A tryptophan on one strand of the flagellar assembly factor FliW presented its broad indole ring to a 72-residue helical minibinder, which was mutated one position at a time. Every structure and every verdict on binding here came from computation, and none from experiment.

Target sequence: MITIEKKRTEGPVQSPAREGLAPEETGLELHFPAGLLGFEASQHFRLIRDEDLEPYQWMKGLDGEQAFLVIPPGFVVENYNVEISDEDQELLGLENPEDAMVLNIATWHTDETVTVNLKGPIIYNKVTSQARQVIPLNAPDLTLAHPMGN

Starting binder sequence: SSEEEILEEIIEALLEEAKDNPRLQKFVERMLKMFKKGELSARQVLSTILRHFEGNDEIAELVREFMDELKQ

That tryptophan was Trp58, and the binder's Phe27, Met31, Met34, Leu40 and Thr48 gathered around it. The binder's second helix also reached the target's Asp50, Asp52 and Trp108, while its third helix ran along the target segment from Gly61 to Phe68. Each variant was made from the incumbent, the best design up to that point, and was judged against it.

The model suggested that Q44T left affinity for the target far lower than before. Gln44, in the binder's third helix, had hydrogen bonded to the backbone of the target's Gly61 and Gln66 and rested against Glu65. With threonine, the binder could not be placed reliably. A short, branched side chain probably could not span the distance to those backbone groups.

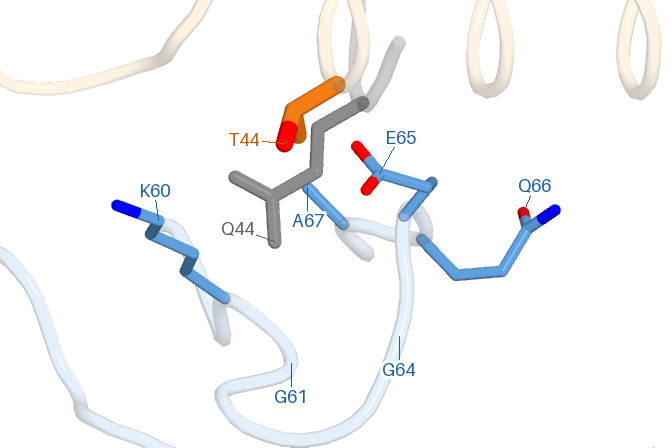
Q44T is shown with the old side chain in gray, the new one in orange and target residues, including Gly61, Glu65 and Gln66, in blue. The close-ups each come from a single predicted structure, whose polar contacts are dashed; only those that persist from model to model count as bonds in the text.

The modeled complex suggested that R43L tightened binding relative to the incumbent. Arg43, in the third helix, had lain against the target's Glu65 and formed a salt bridge with it. Leucine only grazed that residue, but the binder's Lys71 picked up a salt bridge to it. The charge pairing thus seemed replaceable, and leucine, a good helix former, may have suited the position better than a long, flexible arginine. R43L was carried forward.

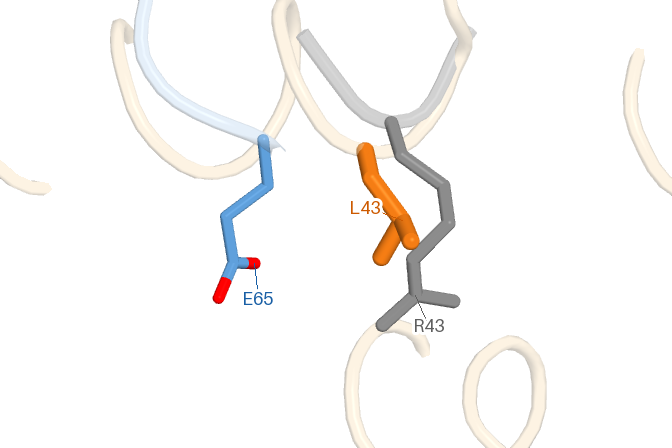
R43L is shown beside the target's Glu65.

Next to the incumbent, the S47N variant was predicted to bind far better. In the R43L design, Ser47 of the third helix made only glancing contact with the target's Glu65 and Gln66. Asparagine hydrogen bonded to the Glu65 backbone and settled against Gln66, as the binder's Gln44 now did too. The longer amide side chain apparently closed a gap that serine bridged poorly. The incumbent became R43L/S47N.

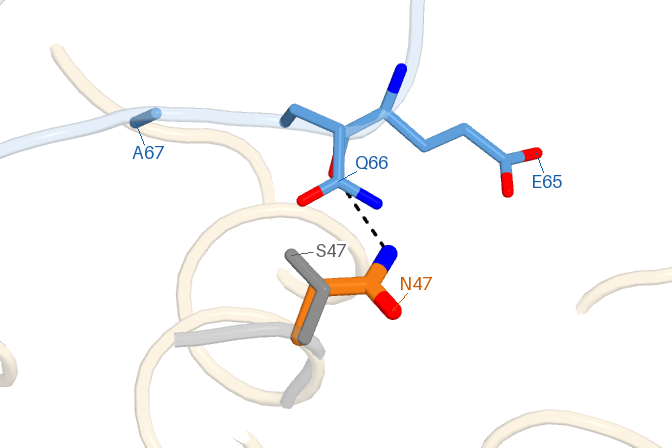
S47N is shown with the target's Glu65, Gln66 and Ala67.

With F53E, predicted binding deteriorated sharply. Phe53, in the loop after the third helix, had leaned on the target's Thr110, whereas glutamate found no lasting partner on the target. The lost contact may not have been the main cost, since replacing an aromatic ring with a charge could also have disturbed the binder's own packing.

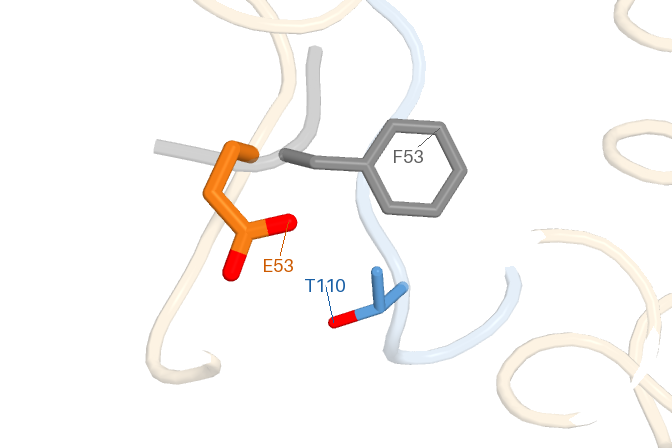
F53E is shown near the target's Thr110.

H52L amounted to a downgrade in computed binding. His52, at the end of the third helix, had sat against the target's Thr107 and Trp108 and hydrogen bonded to the Trp108 backbone. Leucine touched Trp108, His109 and Thr110 but could not supply that bond. The binder's Thr48 also lost its bond to the target's Ala67 backbone, although Gln44 gained contact with that alanine. Nonpolar contact seemed a poor exchange for the polar anchoring.

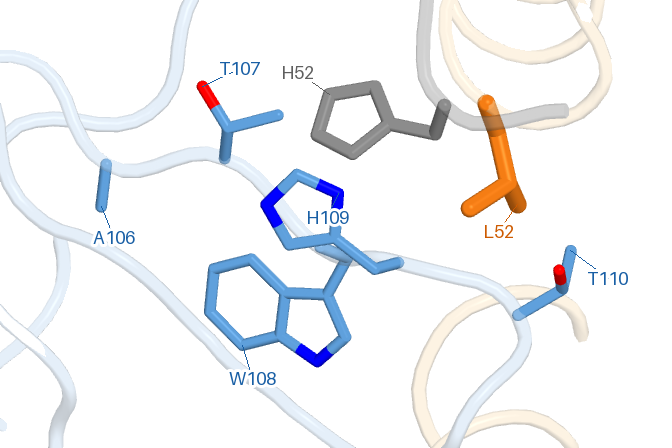
H52L is shown along the target stretch from Ala106 to Thr110.

Introduced into the incumbent, the K26Q mutation loosened predicted binding. Lys26, in the second helix, had hydrogen bonded to the backbone of the target's Asp52 and lain across Asp52 and Leu53. Glutamine kept the bond but gave up the packing, which suggested that lysine's long hydrocarbon stem had been useful.

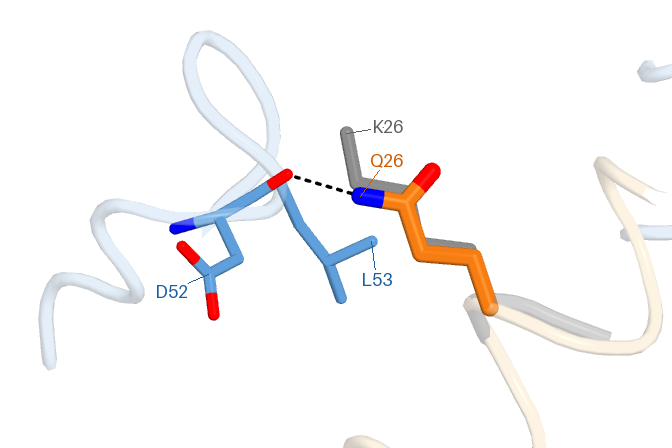
K26Q is shown with the target's Asp52 and Leu53.

According to the model, Q44L left affinity far below that of the incumbent. By this stage the binder's Gln44 was hydrogen bonded to the backbone of the target's Gly61, Gly64 and Gln66, and nestled against Glu65 and Gln66. Leucine yielded no dependable arrangement of the complex. It has roughly the bulk of glutamine without the polar tip, so the position appeared to need hydrogen bonding as well as reach.

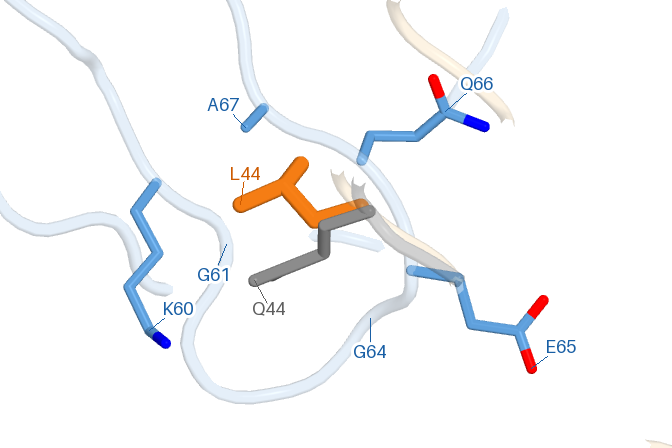
The Q44L variant is laid onto the earlier design's pose, with target residues including Gly61, Gly64, Glu65 and Gln66.

Modeling indicated that L40P greatly loosened binding. Leu40, in the loop between the second and third helices, had pressed against the target's Trp58, and with proline the binder's placement became uncertain. Proline offers less nonpolar reach and restricts the backbone, and either property could have spoiled the fit against the indole.

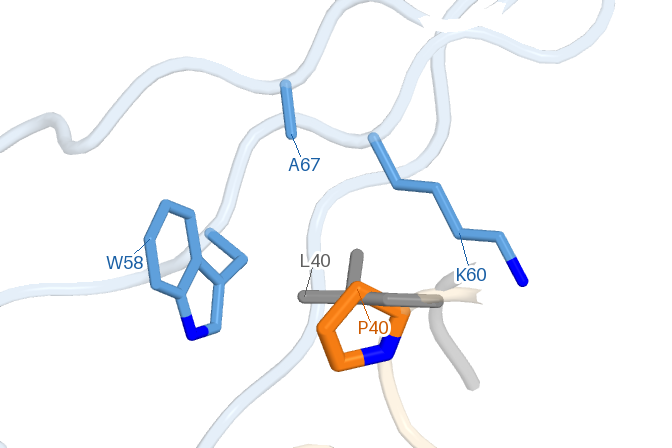
L40P is shown with the target's Trp58, Lys60 and Ala67.

Compared with the incumbent, the L24F variant was expected to bind worse. Leu24, early in the second helix, had contacted the target's Thr110. Phenylalanine kept that contact, reached His109 and bonded through its backbone to Glu112, which the binder's Arg23 also engaged more fully. These gains did not explain the decline, a reminder that more contact need not mean a better fit.

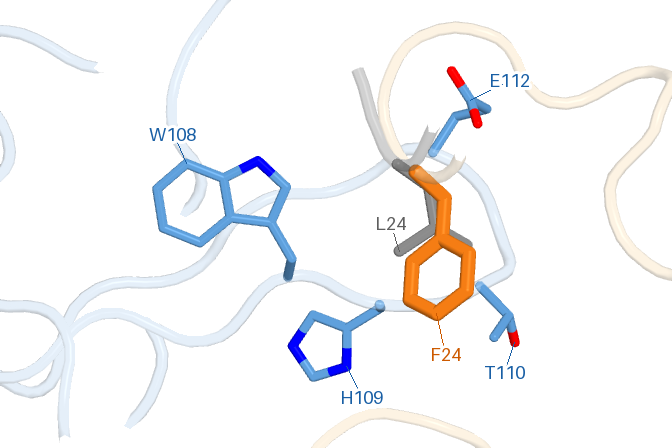
L24F is shown with the target's Trp108, His109, Thr110 and Glu112.

With L40N, computed binding fell far below that of the incumbent. The loop leucine that had rested on the target's Trp58 became a polar residue of similar size, and no trustworthy complex emerged. Asparagine lacks proline's backbone restriction, so the simplest reading of both results was that Trp58 needed a substantial hydrophobic neighbor here.

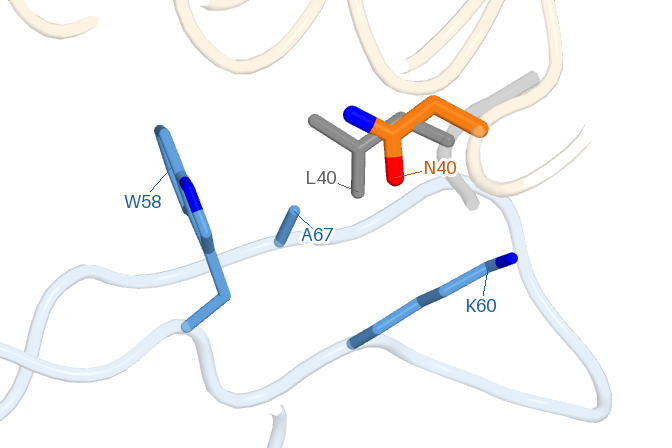
L40N is shown with the target's Trp58, Lys60 and Ala67.

F27W counted as a large downgrade in predicted binding. Phe27, in the middle of the second helix, lay against the target's Trp58, Leu69 and Trp108, and tryptophan touched the same residues. Nearby, however, the binder's Leu24 came away from the target's Thr110, and its Arg23 traded packing on Val114 for Glu112. The larger ring may have propped the helix out of position.

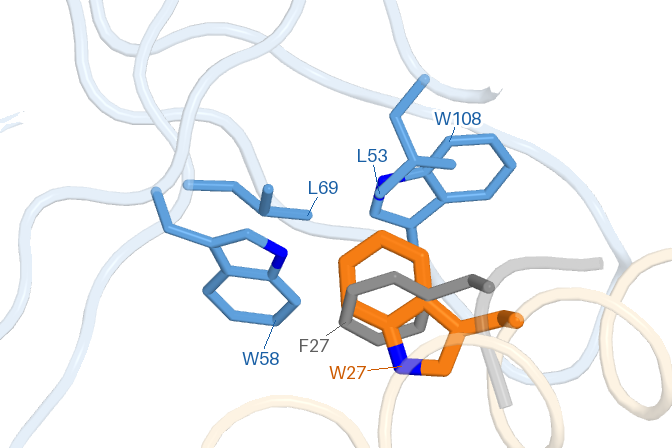
F27W is shown among the target's Leu53, Trp58, Leu69 and Trp108.

Built into the incumbent, the E39R mutation weakened modeled binding severely. Like glutamate, arginine at this loop position rested on the target's Ile48 and bonded through its backbone to Lys60. Elsewhere the binder's Lys26 let go of Asp52, Arg30 lost its salt bridge to Asp50, and Gln44 gained contact with Lys60. One plausible cause was that a positive charge near the target's Lys60 and Arg46 was unfavorable and shifted the binder.

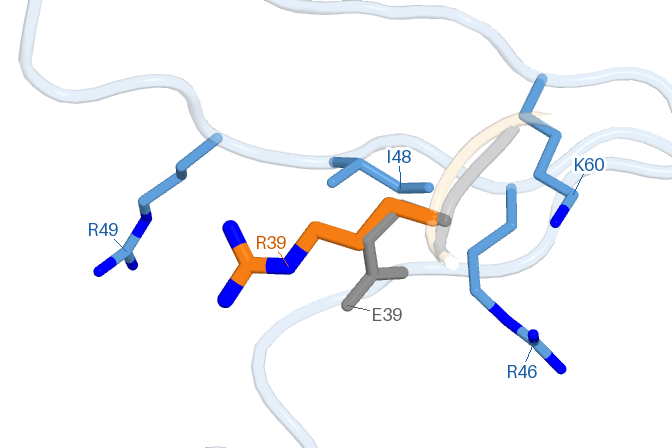
E39R is shown with the target's Arg46, Ile48, Arg49 and Lys60.

The model suggested that F27L left affinity higher than before. Leucine met the same target residues as phenylalanine had, namely Trp58, Leu69 and Trp108. The backbone of the binder's Arg23 gained a hydrogen bond to Trp108, while Phe53 lost its contact with Thr110, which was evidently dispensable. Taken with F27W, this implied that a smaller hydrophobic side chain let the second helix seat more comfortably. The incumbent became R43L/S47N/F27L.

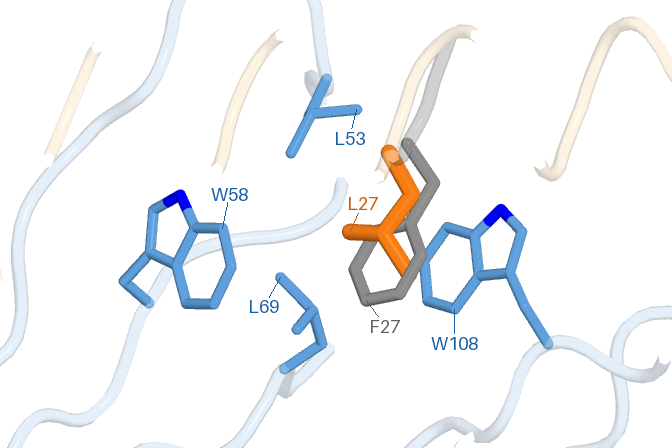
F27L is shown among the target's Leu53, Trp58, Leu69 and Trp108.

The modeled complex indicated that M31G loosened binding greatly. Met31, a helical turn beyond position 27, had covered part of the target's Trp58, which glycine scarcely reached. The binder's Leu40 gained contact with the target's Lys60, and Gln44 stopped packing against Gln66. Removing the side chain probably left a hollow beside the indole, and glycine may also have destabilized the helix.

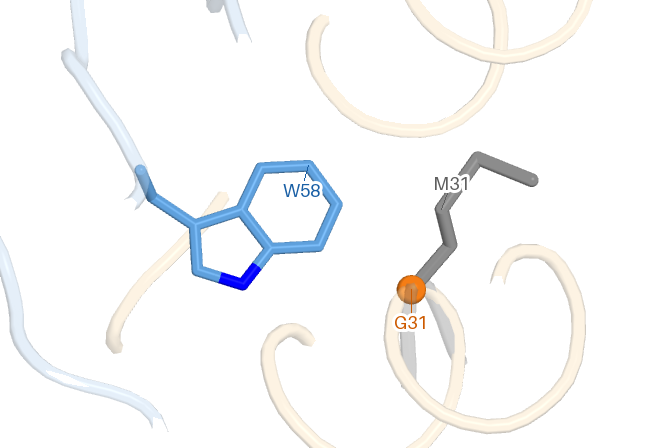
M31G is shown beside the target's Trp58.

Set against the incumbent that now carried Leu27, a repeat of K26Q was predicted to bind about equally well. Glutamine again preserved the bond to the backbone of the target's Asp52 without packing against that residue, but this time it stayed in contact with Leu53. That may have been why the same mutation cost less in this background. Lys26 was retained.

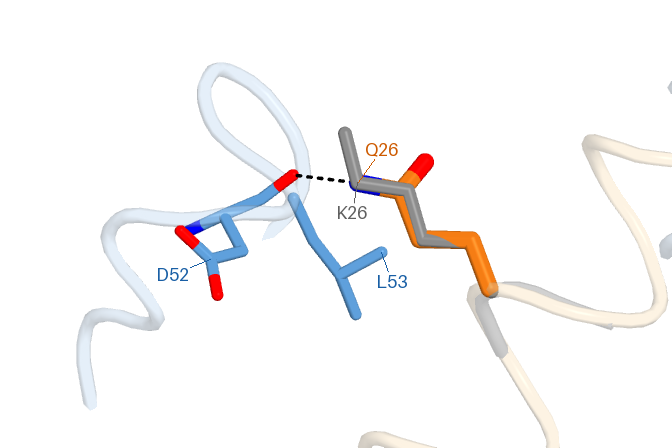
K26Q is shown next to the target's Asp52 and Leu53.

With Q44D, predicted binding deteriorated. Aspartate kept the bond to the target's Gln66 backbone and formed a salt bridge with Lys60, but it lost the bonds to Gly61 and Gly64 and set its negative charge against Glu65. The binder's Glu39 also lost its backbone bond to Lys60, and Lys71 its bridge to Glu65, while Leu40 gained contact with Lys60. The new ion pair apparently could not make up for a longer, neutral amide able to donate hydrogen bonds.

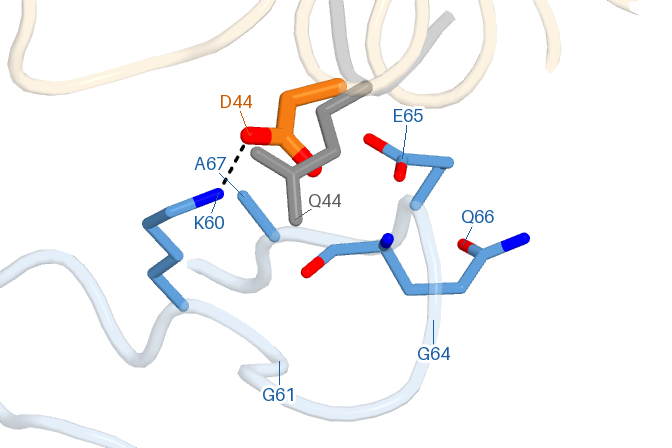
Q44D is shown with target residues including Lys60, Gly61, Gly64, Glu65 and Gln66.

D20S was essentially a neutral mutation for computed binding. In the loop before the binder's second helix, aspartate and serine alike only brushed the target's Glu112. The position seemed too peripheral for this change to matter, and the incumbent stood.

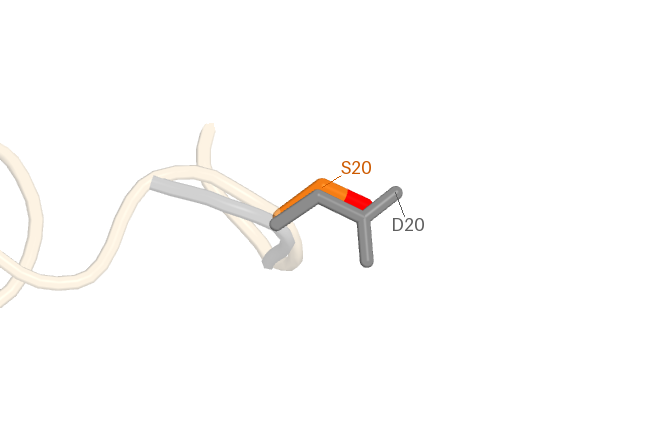
D20S is shown with no target residue close enough to be drawn.

Placed in the incumbent, the L24I mutation loosened modeled binding. Isoleucine contacted the target's Trp108 and His109 in place of Thr110. Its branch lies closer to the backbone than leucine's, which changes how it packs from a helix. Since phenylalanine had also done worse, the position seemed to favor leucine's particular shape over hydrophobicity in general.

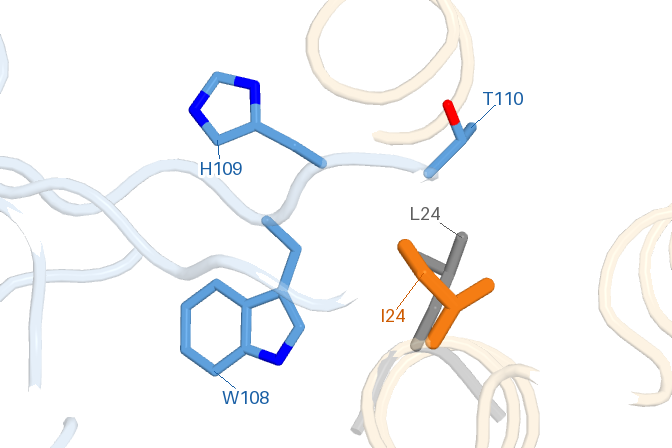
L24I is shown with the target's Trp108, His109 and Thr110.

The model suggested that R30D left affinity about where it was. Arg30, in the second helix, had formed salt bridges with the target's Asp50 and Asp52. Aspartate put a like charge near both, but it kept contact with Leu53 and hydrogen bonded to Trp58, while the binder's Lys33 took over the bridges. That handover probably cushioned the charge reversal. The mutation was not adopted.

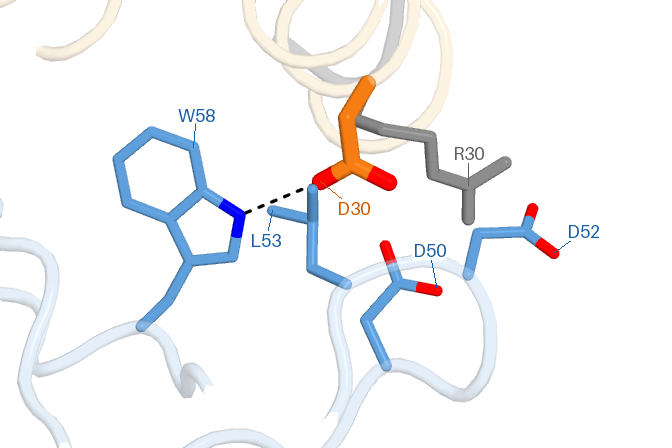
R30D is shown with the target's Asp50, Asp52, Leu53 and Trp58.

The best design overall was R43L/S47N/F27L, which had a confidently modeled interface and was predicted to bind far better than the starting binder.

Final binder sequence: SSEEEILEEIIEALLEEAKDNPRLQKLVERMLKMFKKGELSALQVLNTILRHFEGNDEIAELVREFMDELKQ

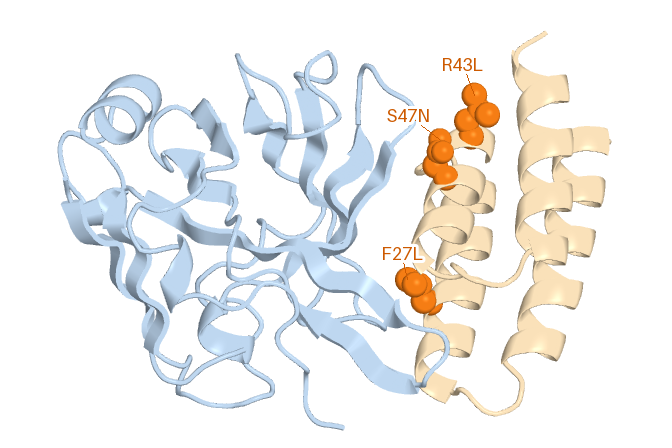
The whole final complex is shown with the target in pale blue, the binder in pale orange and the side chains changed by R43L/S47N/F27L as orange spheres.

The predictions favored a binder that covered the target's Trp58 and neighboring Leu69 and Trp108 with well-fitted hydrophobic side chains. At binder position 27, leucine did better than phenylalanine and tryptophan did far worse. Met31 and Leu40 were worth keeping against Trp58, as was Leu24 against Thr110. Glycine at 31, proline or asparagine at 40, and phenylalanine or isoleucine at 24 were choices to avoid.

Around that patch, the predictions favored polar side chains that could reach the target's exposed backbone: the binder's Gln44 for Gly61, Gly64 and Gln66, Asn47 for Glu65, and His52 for Trp108. Gln44 tolerated none of the replacements tried. Salt bridges from binder positions 30 and 43 appeared negotiable when a lysine could step in, and leucine was preferred to arginine at 43. Charge could not be changed freely, however, because arginine in place of the binder's Glu39 and glutamate in place of its Phe53 were both strongly disfavored.